User: The target is a PqqD family protein from Chloroflexota, or possibly one domain of it: MITPNPPQTYFCPPHIRWAYDAACILVVNEQTRQAHMLVAEEAAIWDWLMLGYSYAQLIQFIAASSDLPTVQAENHLRQQLQTWQESGLLQKVAHHG

The starting design is a 73-residue minibinder: QRLTLEELLEILLELIKSAKGSPESIVEVVIEFLNYVAKNAKDSFFHNKKFKKLAKELRKKLKEIIKEMFEED

Modelled complex:
């Protein structure tokens, strides 16, 4: 019996490499040969996601750190994840159920 | 995959040097990063001697590559 992993519907492909400098994260996509620099809240969200926090936990962290209602925090997170998916930095886990 | 900053910068340098595809977006991001570190040196771990040495070498190579890319069209 496999429990779905609903909070972690995204994963970072192995060809995505990233590293910290205190205030930012550099990300490189070795397949597309593209790079990205994440700062501030975007870097924090990436870090939390890579540490394995759930979707619900990310909403709480964003709401607290940005002083936003949870509905607005979720919309922000959803847009961020969509942007990263479209840039190839994340891929959705295929679900059948 | 999480890497050290030095490892990631070496990958970026190798991607730029390989000249496969268009390196302009990588070059721009690396320039932006190096400028960010310079402006925010008090807030970053710029005291890392290995990082400073690698960043200096990377800036030199980037200046050469950018000059060739934008002046020799």

What is the site like?

Advisor: It is mostly strand, spanning target I16 to D21, C24 to V28 and R33 to M37. The target's A19, L26, V28 and M37 offer nonpolar surface, with charges nearby at R17, D21, E30 and R33. The binder meets it mainly with its N-terminal segment and first two helices. All structures and binding effects here are computed, not measured.

User: With the starting design as the template, what do the binder replacements Q1S, L3V, L5R and K20G do?

Advisor: Predicted affinity falls. Binder S1 and V3 keep their backbone hydrogen bonds to the target strand. R5 forms a salt bridge with target D21 but loses leucine's contact with target A19, while binder F33 leaves target C24 and M37. The new charge pair may not repay the lost nonpolar contact.

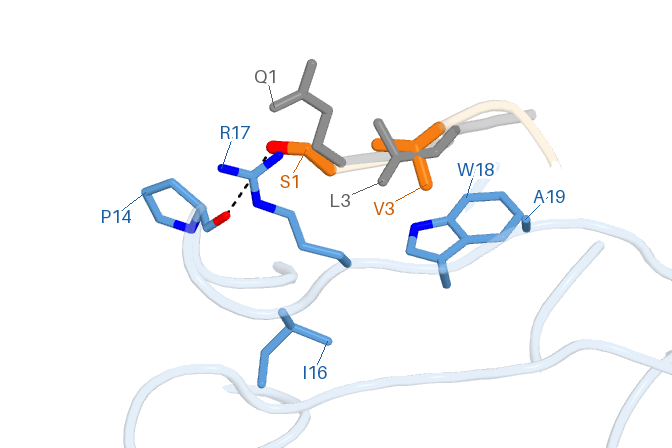
Q1S and L3V by target P14 and I16 to A19, with old side chains gray, new ones orange and target residues blue. Dashes in these pictures mark polar contacts in a single prediction; the text goes by what most predictions agree on, which may be fewer bonds.

User: What about Q1E, L5K, E32R and F45L?

Advisor: Computed binding goes down sharply. In the template, binder Q1 hydrogen-bonds to target R17, E32 touches target M37, and L5 and F45 lie against target D21. The mutant cannot be placed reliably, so the contacts do not reveal which change hurts.

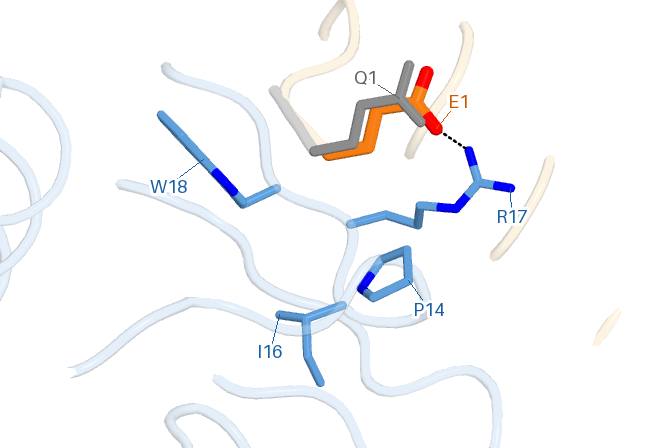
Q1E beside target P14, I16, R17 and W18.

User: And L3F, L5F, L15A and S44T?

Advisor: Predicted affinity falls steeply, and the binder's position becomes uncertain. Binder L3 lies against target R17, and L5 against target A19 and D21, whereas L15 and S44 only graze the site. The phenylalanines may be too bulky beside the strand.

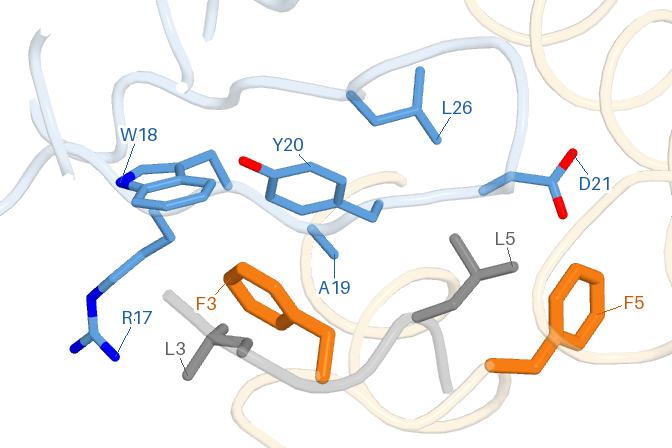
L3F and L5F, laid onto the template's pose, near target R17 to D21 and L26.

User: How does a mutant with L8E and I26V fare?

Advisor: There is a large fall in predicted affinity, with no dependable placement. Binder L8 nestles among target R17, W18, A19, L26 and V28, and I26 touches target R33. Burying a carboxylate in that largely nonpolar patch is probably costlier than trimming isoleucine.

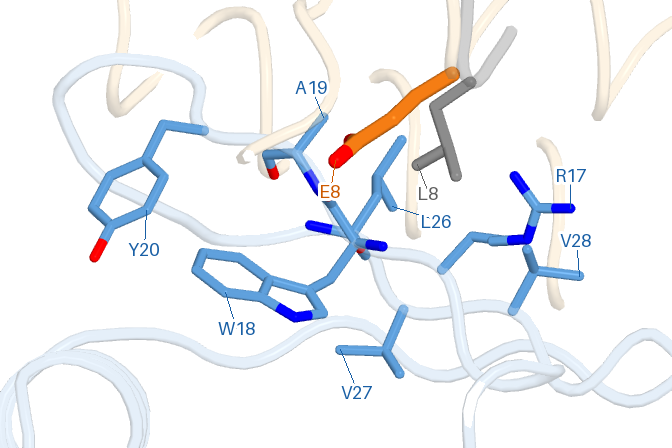
L8E, laid onto the template's pose, among target R17 to Y20 and L26 to V28.

User: Suppose the replacements are F33N and Y36V.

Advisor: Computed binding goes down. Both binder rings cover target C24 and M37, with F33 also reaching target L26 and Y36 target V39. Smaller side chains would plausibly leave that surface exposed, though the mutant's pose is unresolved.

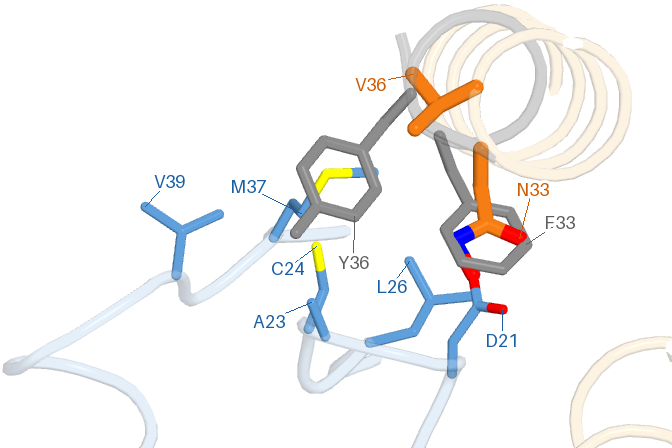
F33N and Y36V near target D21, C24, L26, M37 and V39.

User: What follows from L9F, L12A and K20Y?

Advisor: Predicted affinity falls a long way, and no trustworthy pose emerges. Binder L12 rests on target L26 and V28, while L9 just brushes target L26 and K20 has no lasting contact. Alanine at 12 could leave a gap.

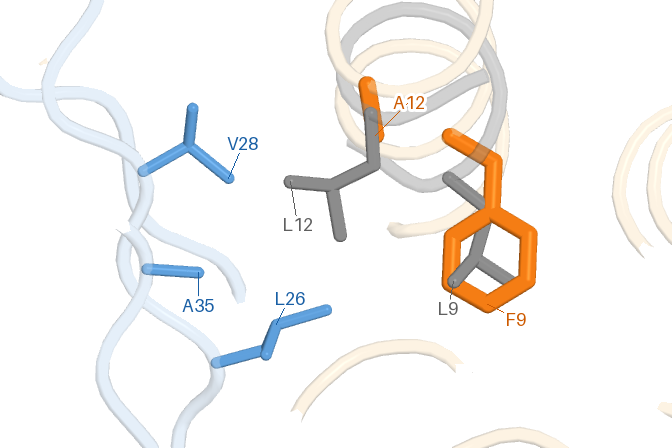
L12A and L9F near target L26, V28 and A35.

User: And L3W, L12G and L15R?

Advisor: Computed binding goes down heavily. Glycine removes the binder side chain covering target L26 and V28 and tends to destabilize helices. Tryptophan adds bulk by target R17, and arginine could bring like charge toward target R33. These are only possibilities, since the mutant's placement is unclear.

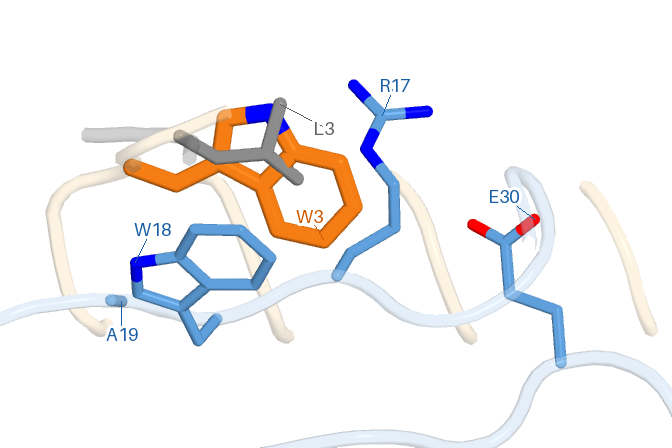
L3W near target R17, W18, A19 and E30.

User: What happens with R2H, F33H, Y36D and F45Y?

Advisor: Predicted affinity falls, leaving the pose in doubt. In the template, binder R2 lies along target W18 and Y20, and F45 against target D21. Histidine and aspartate probably cover target C24 and M37 less well than the original binder rings, and aspartate may also repel target D21.

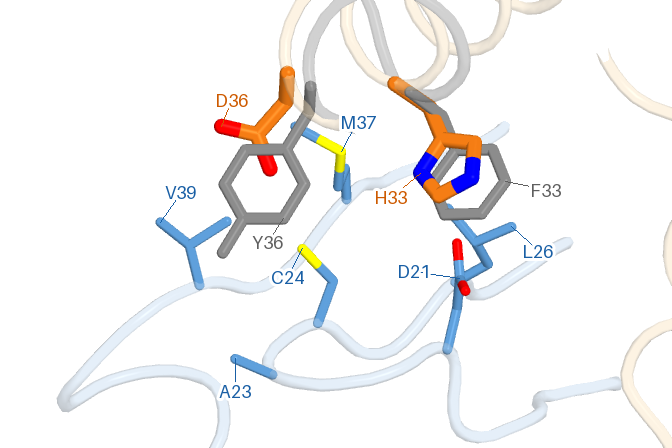
F33H and Y36D near target D21, C24, L26, M37 and V39.

User: How about Q1S, L5R and K20G?

Advisor: Computed binding goes down a great deal, without a credible pose. This is the first mutant minus L3V, so valine at binder position 3 softens the loss in this background. The contacts do not explain why, since leucine and valine meet target R17 and W18 alike.

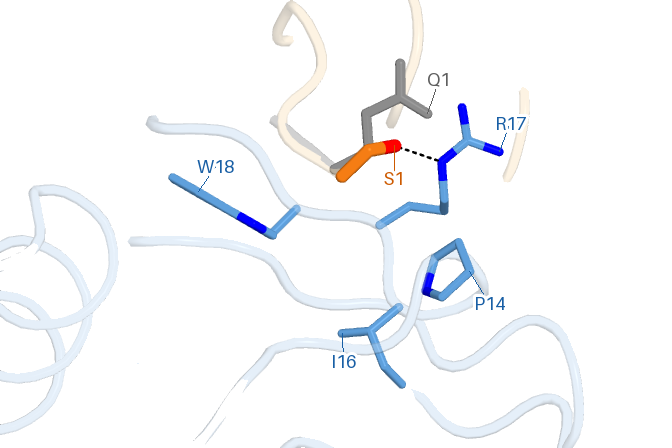
Q1S beside target P14, I16, R17 and W18.

User: What do L8F, L9F, L12V and V29Y give?

Advisor: A fall in predicted affinity. Binder F8 keeps leucine's partners and adds target V27, and F9 settles against target L26. However, V12 loses target L26 and V28, and Y29 keeps target A35 but not H36. Those losses may outweigh the gains.

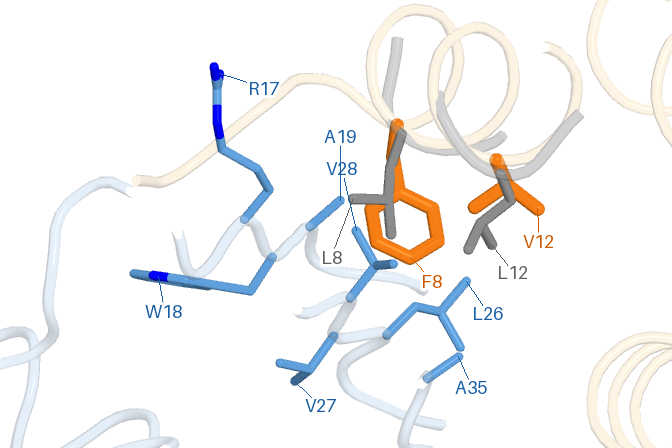
L8F and L12V near target R17 to A19, L26 to V28 and A35.

User: And Q1S, S18T and V37A?

Advisor: Predicted affinity rises, and this mutant becomes the template. Binder S1 bonds to target I16, R17 and W18 as glutamine does, T18 keeps the hydrogen bond to target R33, and A37 still only skims target D21. The contacts leave the gain unexplained, but the result casts suspicion on L5R or K20G in the earlier serine mutants.

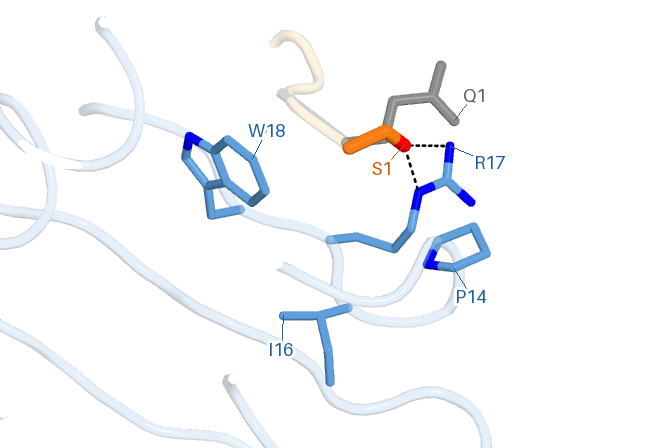
Q1S next to target P14 and I16 to W18.

User: On that template, what about L12F, A37N and D43K?

Advisor: Computed binding goes down. Binder F12 extends from target V28 to L26 and A35, while N37 and K43 lose faint contacts around target D21. Touching more of the target need not mean fitting better, and the cause is unclear.

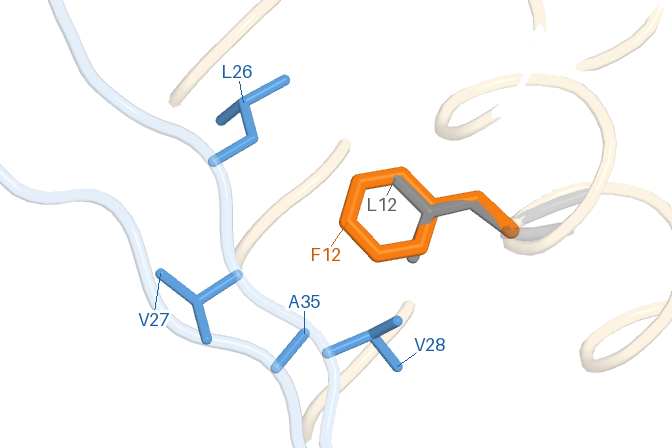
L12F near target L26, V27, V28 and A35.

User: What is the effect of F33Y and R59L?

Advisor: Computed binding goes up, and both replacements are carried forward. Binder Y33 keeps the ring against target D21, C24 and L26 and adds a hydrogen bond to D21. Binder Y36 also gains one to that residue's backbone. Position 59 makes no stable contact, so the new hydroxyl is the likelier cause, though it is not tested alone.

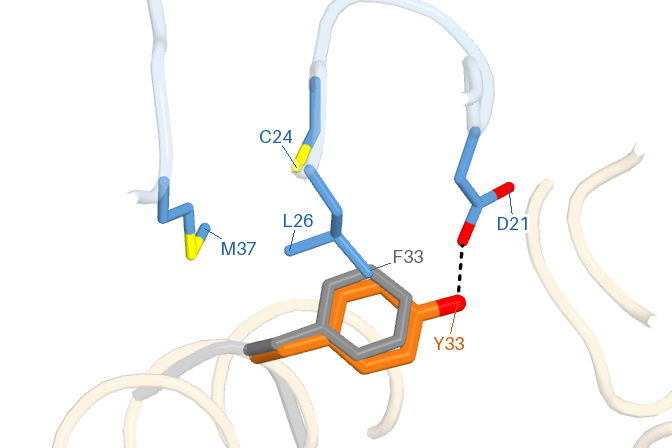
F33Y near target D21, C24, L26 and M37.

User: And R2I, L3D, L8W and S44H?

Advisor: Predicted affinity falls drastically, and the placement is unreliable. Binder R2 and L3 normally lie along target R17, W18 and Y20, while S44 hardly reaches target D21. Aspartate is a poor strand former, and tryptophan may overfill the space by target A19, L26 and V28.

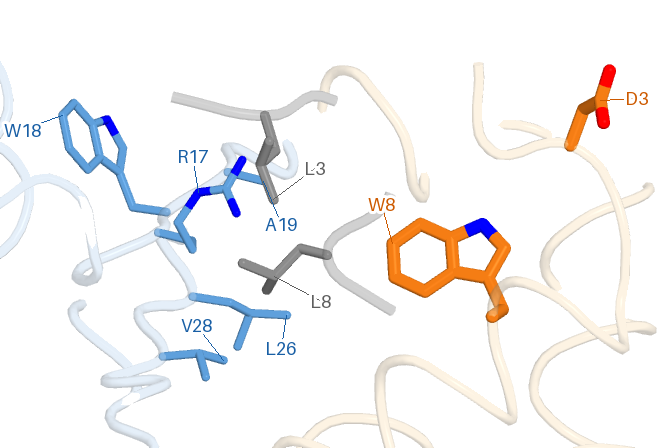
L8W and L3D, laid onto the template's pose, near target R17 to A19, L26 and V28.

User: How do L8F, I11L, V29T and Y36W fare?

Advisor: Predicted affinity rises, making this the template. Binder F8 again adds target V27, this time with L12 intact, and L11 sits more firmly against target R17 and E30. T29 keeps valine's shape and contacts while hydrogen-bonding to the backbone of target A35. W36 still covers target C24 and M37, trading a hydrogen bond for packing at target D21. Any of these could contribute.

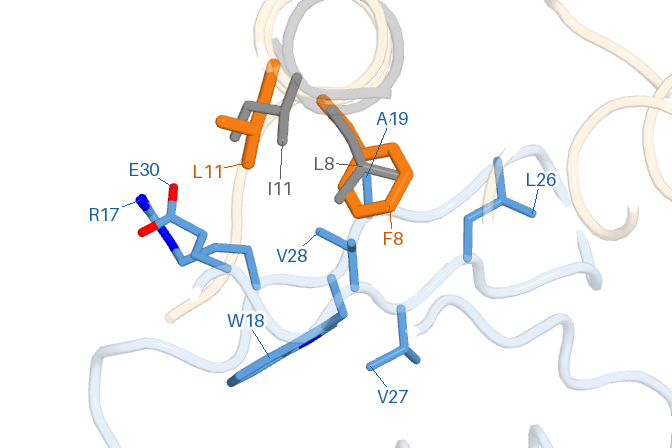
L8F and I11L near target R17 to A19, L26 to V28 and E30.

User: What about L11R and S25D?

Advisor: Computed binding goes down. Binder R11 forms a salt bridge with target E30 but comes close to the like charge of target R17. D25 loses serine's hydrogen bonds to target Q34 and the A35 backbone. Repulsion and the missing hydroxyl both plausibly cost something.

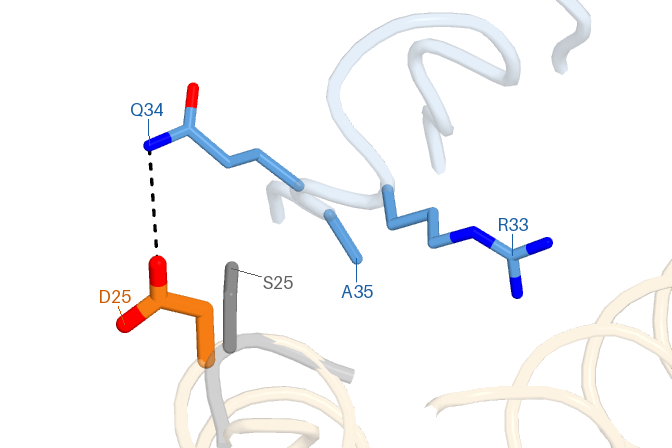
S25D near target R33, Q34 and A35.

User: And F8I, T18E, K49P and F70Q?

Advisor: Computed binding goes up, so the template takes on all four. Binder I8 gives up target R17 and V27 but holds W18, A19, L26 and V28, and binder L11 now meets target V28. E18 turns a hydrogen bond with target R33 into a salt bridge, a plausible source of the gain. Binder positions 49 and 70 have no persistent target contact.

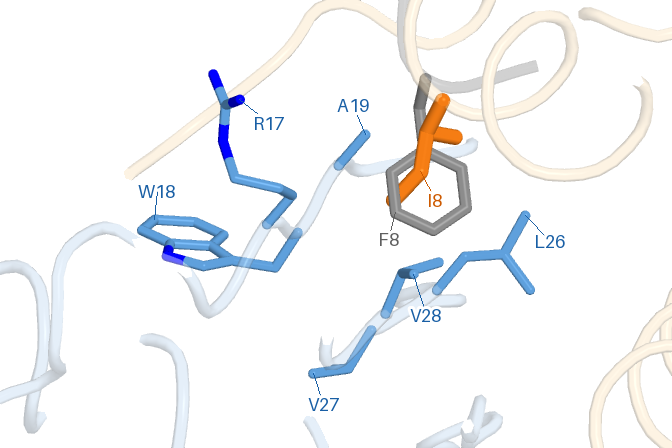
F8I among target R17 to A19 and L26 to V28.

User: What happens with L3Y, L15V, S25V and E32K?

Advisor: Predicted affinity falls. Binder Y3 adds a hydrogen bond to target R17, while V15 and K32 keep their contacts with target R33 and M37, respectively. But V25 loses target Q34 and the A35 backbone bond, and neighboring binder I26 loses target R33 and Q34. Removing the serine may loosen this edge.

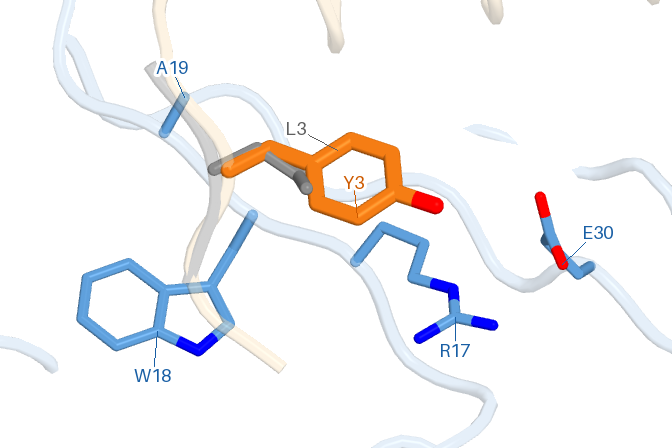
L3Y near target R17, W18, A19 and E30.

User: Which design comes out best overall?

Advisor: The template carrying Q1S, L8I, I11L, S18E, V29T, F33Y, Y36W, V37A, K49P, R59L and F70Q. Its predicted affinity is far above the start's, and its interface is modelled with confidence.

Its sequence is: SRLTLEEILELLLELIKEAKGSPESIVETVIEYLNWAAKNAKDSFFHNPKFKKLAKELLKKLKEIIKEMQEED

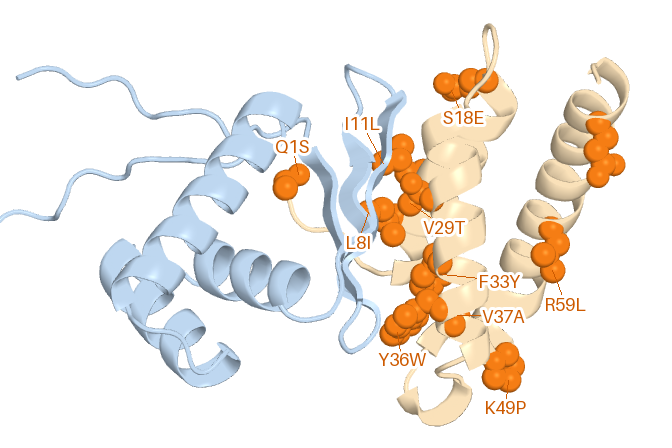
The final complex, with the target pale blue, the binder pale orange and side chains that differ from the start as orange spheres.

User: So what does this target want from a binder?

Advisor: The predictions favor backbone pairing of binder positions 1 and 3 with target I16 and W18, followed by nonpolar side chains on the first helix. That means leucine at 3, 5, 11 and 12, and isoleucine, leucine or phenylalanine at 8, together covering the surface around target A19, L26 and V28. On the second helix they favor aromatics at 33 and 36 over target C24 and M37, with tyrosine at 33 also bonding to target D21. Around these, they favor serine at 25 and threonine at 29 for the backbone of target A35, and glutamate at 18 for target R33.

They disfavor charges at binder positions 5, 8 and 11, tryptophan at 3 or 8, shrinking or enlarging L12, losing the hydroxyl at 25, and smaller side chains at 33 and 36. Every mutant combines replacements, so these preferences remain inferences.